Researcher: The target is a helix-turn-helix transcriptional regulator from Sutcliffiella, or possibly one domain of it: MPIKGFTCNLRLMFAEEKMKSPNFTQGKFAKRIGLSTTALSALVTERSLPSFEVAYSIAKELNRPIERIWVKFDDRVEVKESDRV

The starting binder is a nanobody: DVQLVESGGGLVHPGGSLRLSCAASGRTVSNMVMGWFRQAPGKDREFVAAIDMSNGRTYYADSVQGRFTISRDNDKNSVYLQMNSLKPEDTAVYYCAADDPELDDGEPNDSVYWGRGTQVTVSS

Computed backbone of the complex, before any changes:
């Protein structure tokens, strides 16, 4: 479930990494960036957003831009709700 | 414990279309990420597309963006790859893969399941 209009692509990106390299695991990834497995899981399941420092670390370790990991969708969400949906 | 079976491969002329299917059995895959990889002779296996089975979000390799579409059917425990505007360079064995994030416990593991592959040949 998106938080503050961000969708998170970490599930897709971690799955891609595991499919490319069987030695890749979410737990090892968490250790490399100094994040608990619980904290990383919360990001992956969209229960939290990262601090800037955490976002930077994840993006650097994955070698992917932050804006491809956390994608902001249209701020006009309240306009859509007023359209009766 | 998850078995993946690809189908729909074949021979097609350039510009043609094929639809690949991947049926999963053993467990429901509705919480997994499923995707497609391909391998041409003498080349490394390369990512094609992935879909989050829980919410339908998709991700594509640049080489197939706009030509290929990945889709899901959780009722049939299946994922599909619609391949349009096929080119000879799309010739490869296409493999279905599934990643169960609940099996990722921090050790090298077998959270990823692979199918046997289906051949796609694009030739005159």
């Amino acid at each position: 479930m998106p938080i503050k209009g961000f969708t998170c692509n970490l599930r897709l990106m971690f799955a891609e990494e595991k499919m490319k390299s069987p030695n890749f695991t979410q737990g090892k990834f968490a250790k490399r960036i100094g994040l608990s497995t619980t904290a990383l899981s919360a990001l992956v399941t969209e229960r939290s957003l990262p601090s800037f420092e955490v976002a930077y670390s994840i993006a650097k370790e994955l070698n992917r831009p932050i804006e491809r990991i956390w994608v902001k969708f249209d701020d006009r969400v309240e306009v859509k709700e007023s359209d009766r949906v | 414990d998850v078995q993946l079976v690809e189908s729909g491969g074949g021979l097609v002329h350039p510009g043609g279309s094929l639809r690949l299917s991947c049926a999963a059995s053993g467990r429901t895959v509705s919480n997994m990420v499923m995707g497609w990889f391909r391998q041409a002779p003498g080349k490394d296996r390369e990512f094609v597309a992935a879909i989050d089975m829980s919410n339908g979000r998709t991700y594509y390799a640049d080489s197939v963006q706009g030509r290929f579409t990945i889709s899901r059917d959780n009722d049939k425990n299946s994922v599909y790859l619609q391949m349009n505007s096929l080119k000879p360079e799309d010739t490869a064995v296409y493999y279905c893969a599934a990643d169960d994030p609940e099996l990722d416990d921090g050790e090298p593991n077998d959270s990823v399941y692979w199918g046997r592959g289906t051949q796609v040949t694009v030739s005159s």

Where does it sit?

Modeller: All structures and binding outcomes here are model predictions, not assay measurements. Numbering runs sequentially along each chain, with no antibody scheme. The site centres on a target helix bearing R11, L12, A15, E16, K18, M19 and K20. The binder's V33 rests against R11, L12 and A15, while its F37, A97, V112 and W114 surround M19. Binder D52 forms a salt bridge with target R11, and binder D99 and D104 both pair with target K18.

Researcher: Is the binder with R57->T + N109->Q predicted to be weaker or stronger?

Modeller: Weaker. In CDR2, R57 lies against target T7 and forms a salt bridge with target E46. The short, neutral threonine keeps neither and meets target L12 instead. In CDR3, position 109 gives up a faint contact with target P22. The lost bridge is a plausible cause, though the substitutions come together. The starting design remains the parent, meaning the best so far, on which each mutant is built.

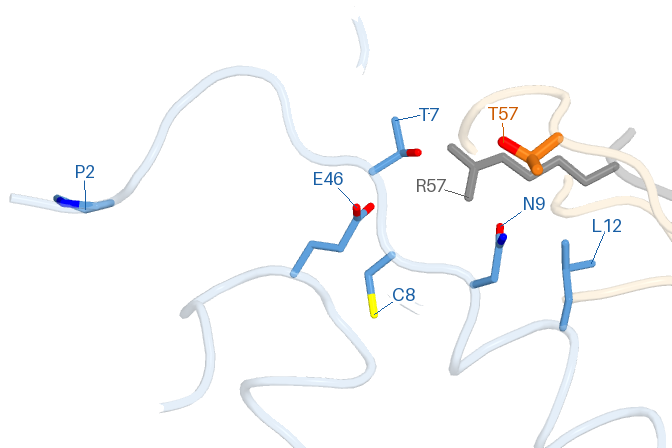
R57->T near target T7, L12 and E46, with the old side chain in gray, the new one in orange and target residues in blue. Here and below, any dashes link polar atoms that lie close in one sampled model; the text follows the consensus of the predictions, so the two can differ.

Researcher: What is the predicted verdict on D99->N + E102->N?

Modeller: Beneficial, and this mutant becomes the parent. Both substitutions remove a negative charge from CDR3. N99 gives up the salt bridge with target K18 but still lies against A15 and K18, and now reaches M19. Position 102 has no lasting target contact either way. A neutral amide may suit the partly nonpolar surface at 99, but this pair alone cannot assign the credit.

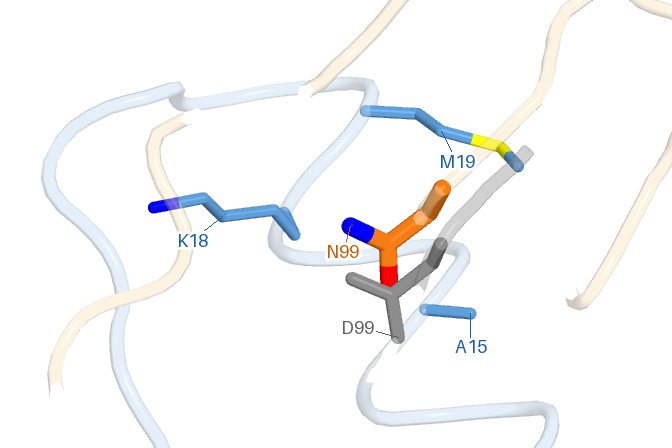
D99->N beside target A15, K18 and M19.

Researcher: True or false: the A97->F mutant is expected to outperform the parent.

Modeller: True, and F97 is carried forward. Both residues at this CDR3 position touch target M19, but an aromatic ring offers methionine far more surface than a methyl group does, which probably explains the gain. Binder N99 lets go of M19, while binder P108 settles against target P22.

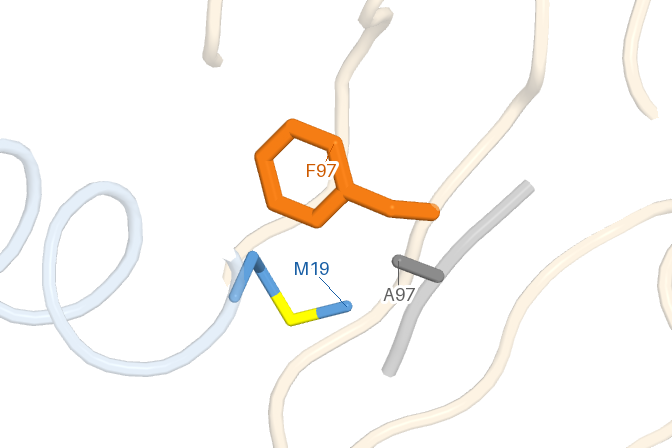
A97->F beside target M19.

Researcher: Can V33->E + D52->V out-bind the parent in the model?

Modeller: No, it falls far short. V33 in CDR1 loses its nonpolar contacts with target R11, L12 and A15, and D52 in CDR2 loses its bridge to R11. The nanobody adopts a different pose, with E33 hydrogen-bonding to target S36 and T38 and V52 making no consistent contact. Either a charge on a nonpolar patch or the missing ion pair could be responsible.

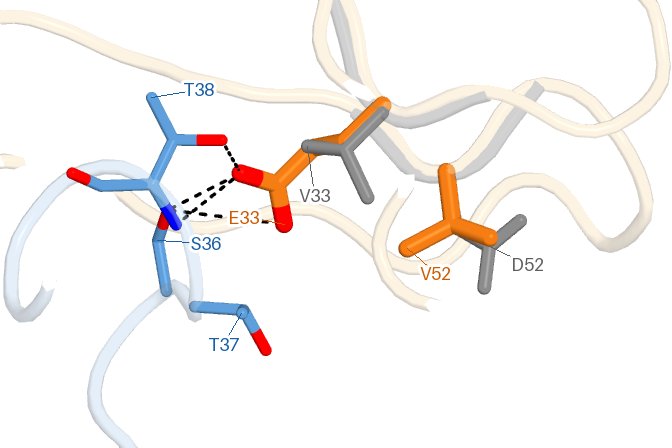
V33->E + D52->V near target S36, T37 and T38, with the old binder laid onto the new pose.

Researcher: Is Y59->D + P108->Q predicted to disrupt association?

Modeller: No, association is about the same, so the parent stays. Y59 in CDR2 covers target L12 and M13 and hydrogen-bonds to R64. Aspartate trades these for a salt bridge with R64, but sits close to the like charge of target E16. In CDR3, Q108 loses the proline's contacts with target P22 and N23, and the pose shifts. Gains and losses may cancel.

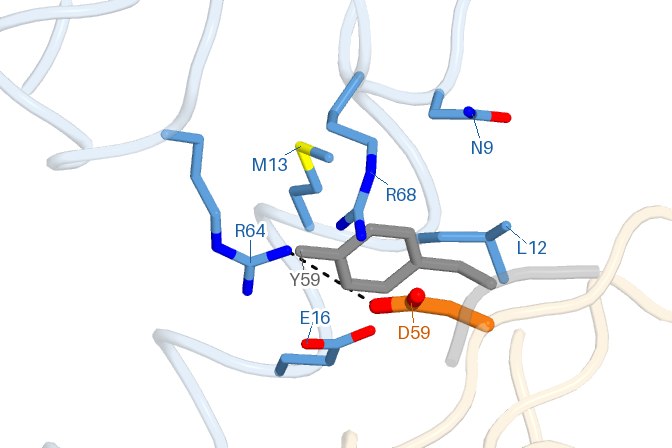
Y59->D among target L12, M13, E16 and R64.

Researcher: Is predicted binding preserved, improved or reduced after N99->D?

Modeller: Greatly reduced. Aspartate restores the salt bridge with target K18 but leaves A15, and the pose shifts. Binder F37 parts from target K20, and binder D62 loses its bridge to target R68. The two side chains are nearly the same size, so charge is the likely problem: a carboxylate may cost more to strip of water than the bridge repays.

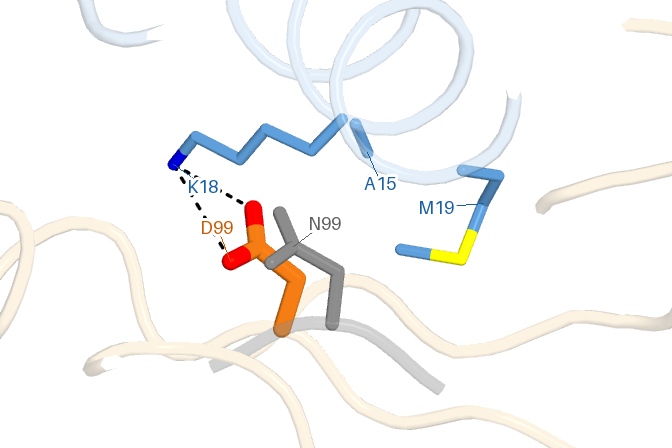
N99->D beside target A15, K18 and M19.

Researcher: Weaker or stronger in the model: the binder with V33->A?

Modeller: Much weaker. Valine spans target R11, L12 and A15, whereas alanine reaches only R11. The pose shifts, again separating binder F37 from target K20 and binder D62 from target R68. Valine's branched nonpolar bulk seems to seat the nanobody on the helix.

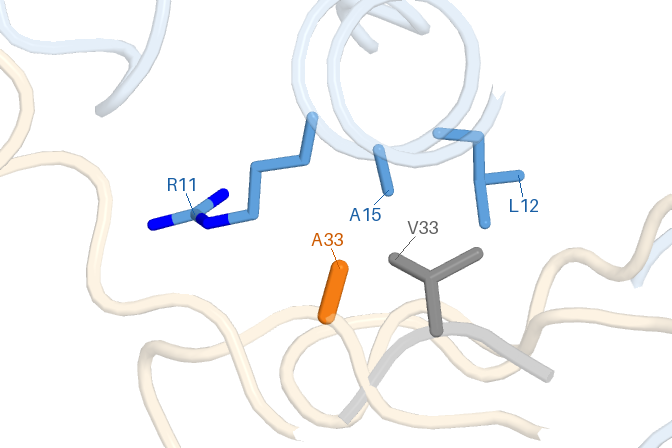
V33->A beside target R11, L12 and A15.

Researcher: And the computed verdict on S54->T?

Modeller: Neutral, so serine stays. S54 in CDR2 has no persistent target contact, and threonine only grazes target R11. The extra methyl group apparently buries too little to matter.

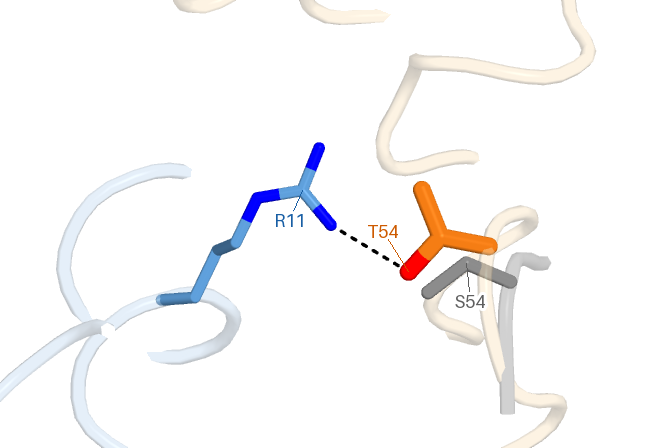
S54->T near target R11.

Researcher: True or false: N99->Y + N109->D would outperform the parent in the predictions.

Modeller: False, it would underperform. Tyrosine keeps the contact with target A15 and adds K18, while D109 leaves target P22 for a salt bridge with K18. Meanwhile binder D104 no longer rests against K18, and binder P108 comes away from target P22 and N23. The new contacts may come at the expense of how CDR3 sits, but neither substitution can be blamed alone.

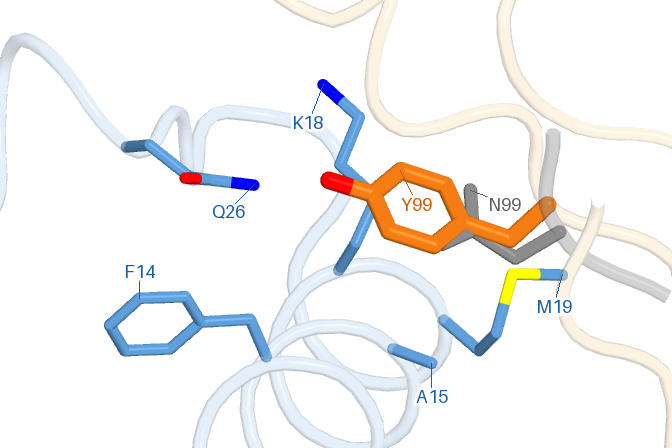
N99->Y near target A15, K18 and M19.

Researcher: Can Y59->L be expected to out-bind the parent?

Modeller: Yes, it can, and it becomes the parent. Leucine keeps tyrosine's contacts with target L12 and M13 and drops the hydrogen bond to R64. A compact aliphatic side chain may fit these nonpolar residues better. The aspartate mutant also reaches R64 without a net gain, which suggests that this polar contact is not essential.

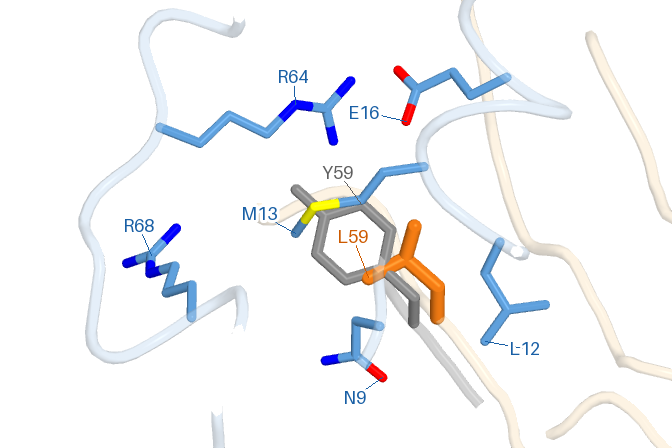
Y59->L among target L12, M13, E16 and R64.

Researcher: Does V112->K disrupt the modelled association?

Modeller: No, it is essentially unaffected, and valine stays. At this CDR3 position, lysine's long chain keeps the contacts with target K18 and M19, and adds hydrogen bonds to the backbone of K18, S21 and P22. Binder D104 swaps its backbone hydrogen bond to K18 for a salt bridge, and binder P108 leaves P22. It looks like an even exchange.

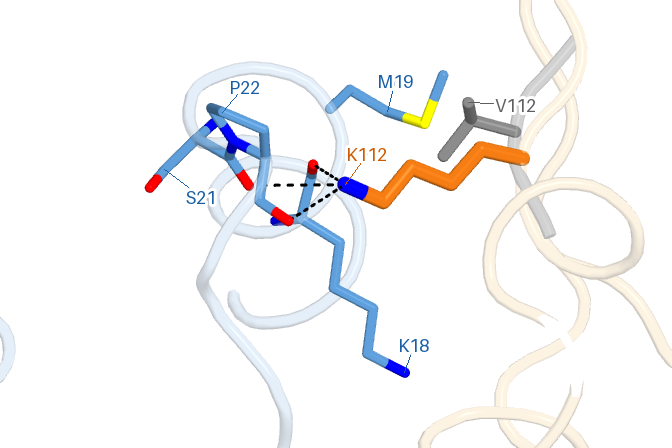
V112->K beside target K18, M19, S21 and P22.

Researcher: With L59 now in place, is predicted binding preserved, improved or reduced by N99->D?

Modeller: Sharply reduced again. This time aspartate keeps target A15 as well as bridging to K18, so losing A15 cannot be the general explanation. Binder D104 loses its backbone hydrogen bond to K18, and binder P108 leaves target P22, but those losses also occur with the lysine at 112 at no net cost. The charge at 99 remains the likeliest cause.

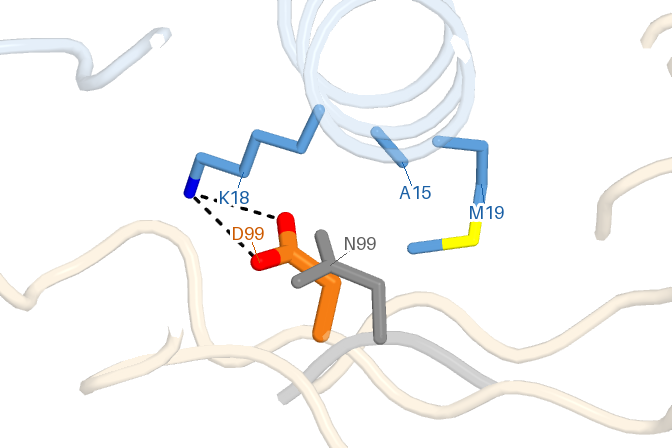
N99->D beside target A15, K18 and M19.

Researcher: Is S54->T computed to make this parent weaker or stronger?

Modeller: Neither. Here serine and threonine both just brush target R11. Binder D52 gains a contact with target L12, to no evident benefit, and serine is kept.

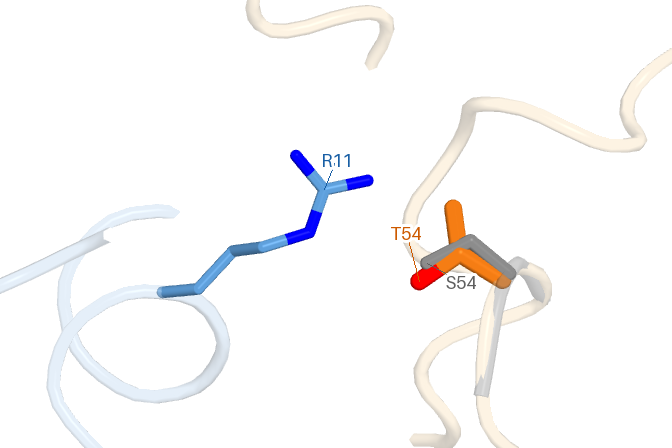
S54->T near target R11.

Researcher: What verdict does the model give S111->E?

Modeller: Neutral, so it is not kept. S111 in CDR3 skims target K18, and glutamate finds no stable partner despite that nearby positive charge. Binder D110 moves against K18 as D104 moves away, so the loop seems to rearrange without profit.

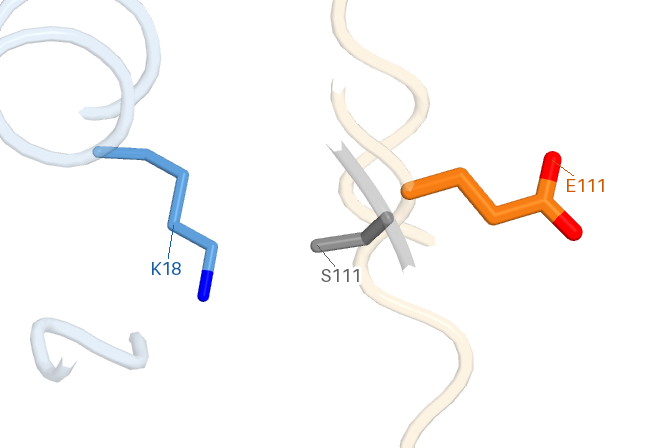
S111->E near target K18.

Researcher: True or false: F97->Y is predicted to outperform the parent.

Modeller: False, the two would tie, and phenylalanine stays. Both rings lie against target M19, and the hydroxyl adds no new contact. That fits the idea that the ring provides the advantage over alanine.

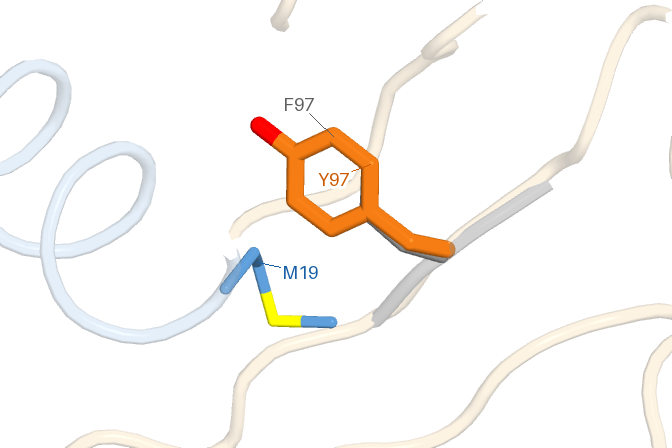
F97->Y beside target M19.

Researcher: Can Y113->W out-bind the parent, as modelled?

Modeller: No, it ties and is set aside. Either ring at this CDR3 position makes only glancing contact with target M19, so the extra bulk probably has nothing to fill. Binder D104 loses its backbone hydrogen bond to target K18 without evident cost.

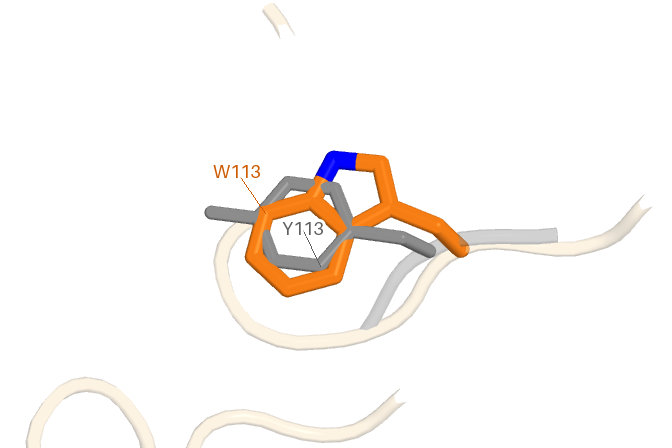
Y113->W, with no target residue close enough to be drawn.

Researcher: Is S54->T + V112->K expected to disrupt association?

Modeller: No, it is about unchanged, as with each substitution alone, and the parent stays. T54 remains at the fringe of target R11. K112 keeps the contacts with target K18 and M19 and hydrogen-bonds to the backbone of K18 and S21, but binder P108 loses target P22 and N23. Again, contacts seem to be traded evenly.

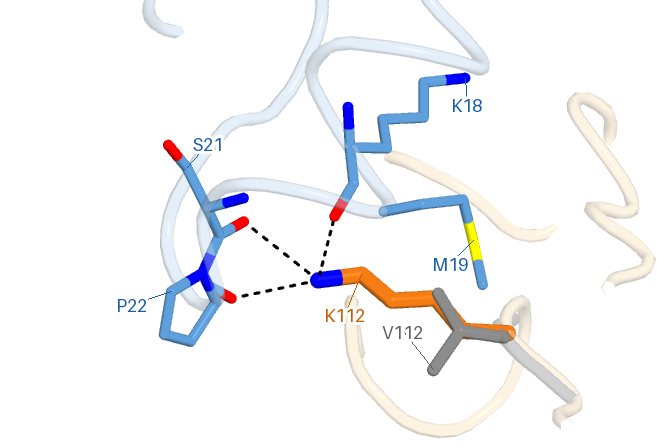
V112->K beside target K18, M19, S21 and P22.

Researcher: Is computed binding preserved, improved or reduced following N109->Q?

Modeller: Preserved, and asparagine stays. The faint contact with target P22 disappears, and binder P108 leaves target N23. This tie points to R57->T as the costly half of the earlier pair, although the parent differs.

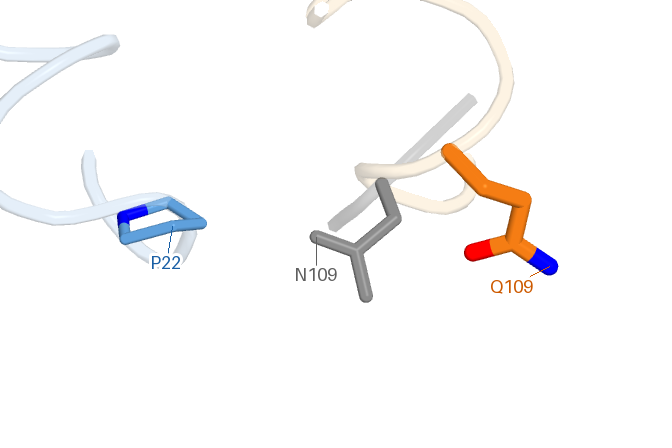
N109->Q near target P22.

Researcher: Which design comes out best overall?

Modeller: The one carrying Y59->L + A97->F + D99->N + E102->N. It is predicted to bind far better than the start, with a confidently modelled interface. Its sequence: DVQLVESGGGLVHPGGSLRLSCAASGRTVSNMVMGWFRQAPGKDREFVAAIDMSNGRTLYADSVQGRFTISRDNDKNSVYLQMNSLKPEDTAVYYCFANDPNLDDGEPNDSVYWGRGTQVTVSS

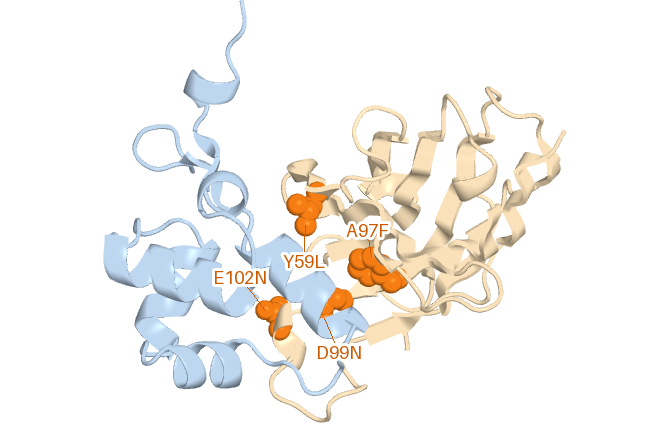
The whole final complex, with the target in pale blue, the binder in pale orange and the side chains that differ from the start as orange spheres.

Researcher: So what does this target want from a binder?

Modeller: The predictions favor nonpolar cover along its helix. That means valine at binder position 33 against target L12 and A15, leucine at 59 against L12 and M13, and an aromatic ring at 97 against M19, which binder F37, V112 and W114 also surround. At 99, beside target A15, they favor neutral asparagine.

The best design also keeps salt bridges from binder D52, R57 and D62 to target R11, E46 and R68 respectively, though none is tested by a substitution on its own. The changes tried at binder positions 54, 111, 112 and 113 bring no predicted gain.

The predictions argue against shrinking V33 and, less directly, against putting a charge there or giving up D52 or R57. They argue most consistently against aspartate at 99, even though it forms a salt bridge with target K18.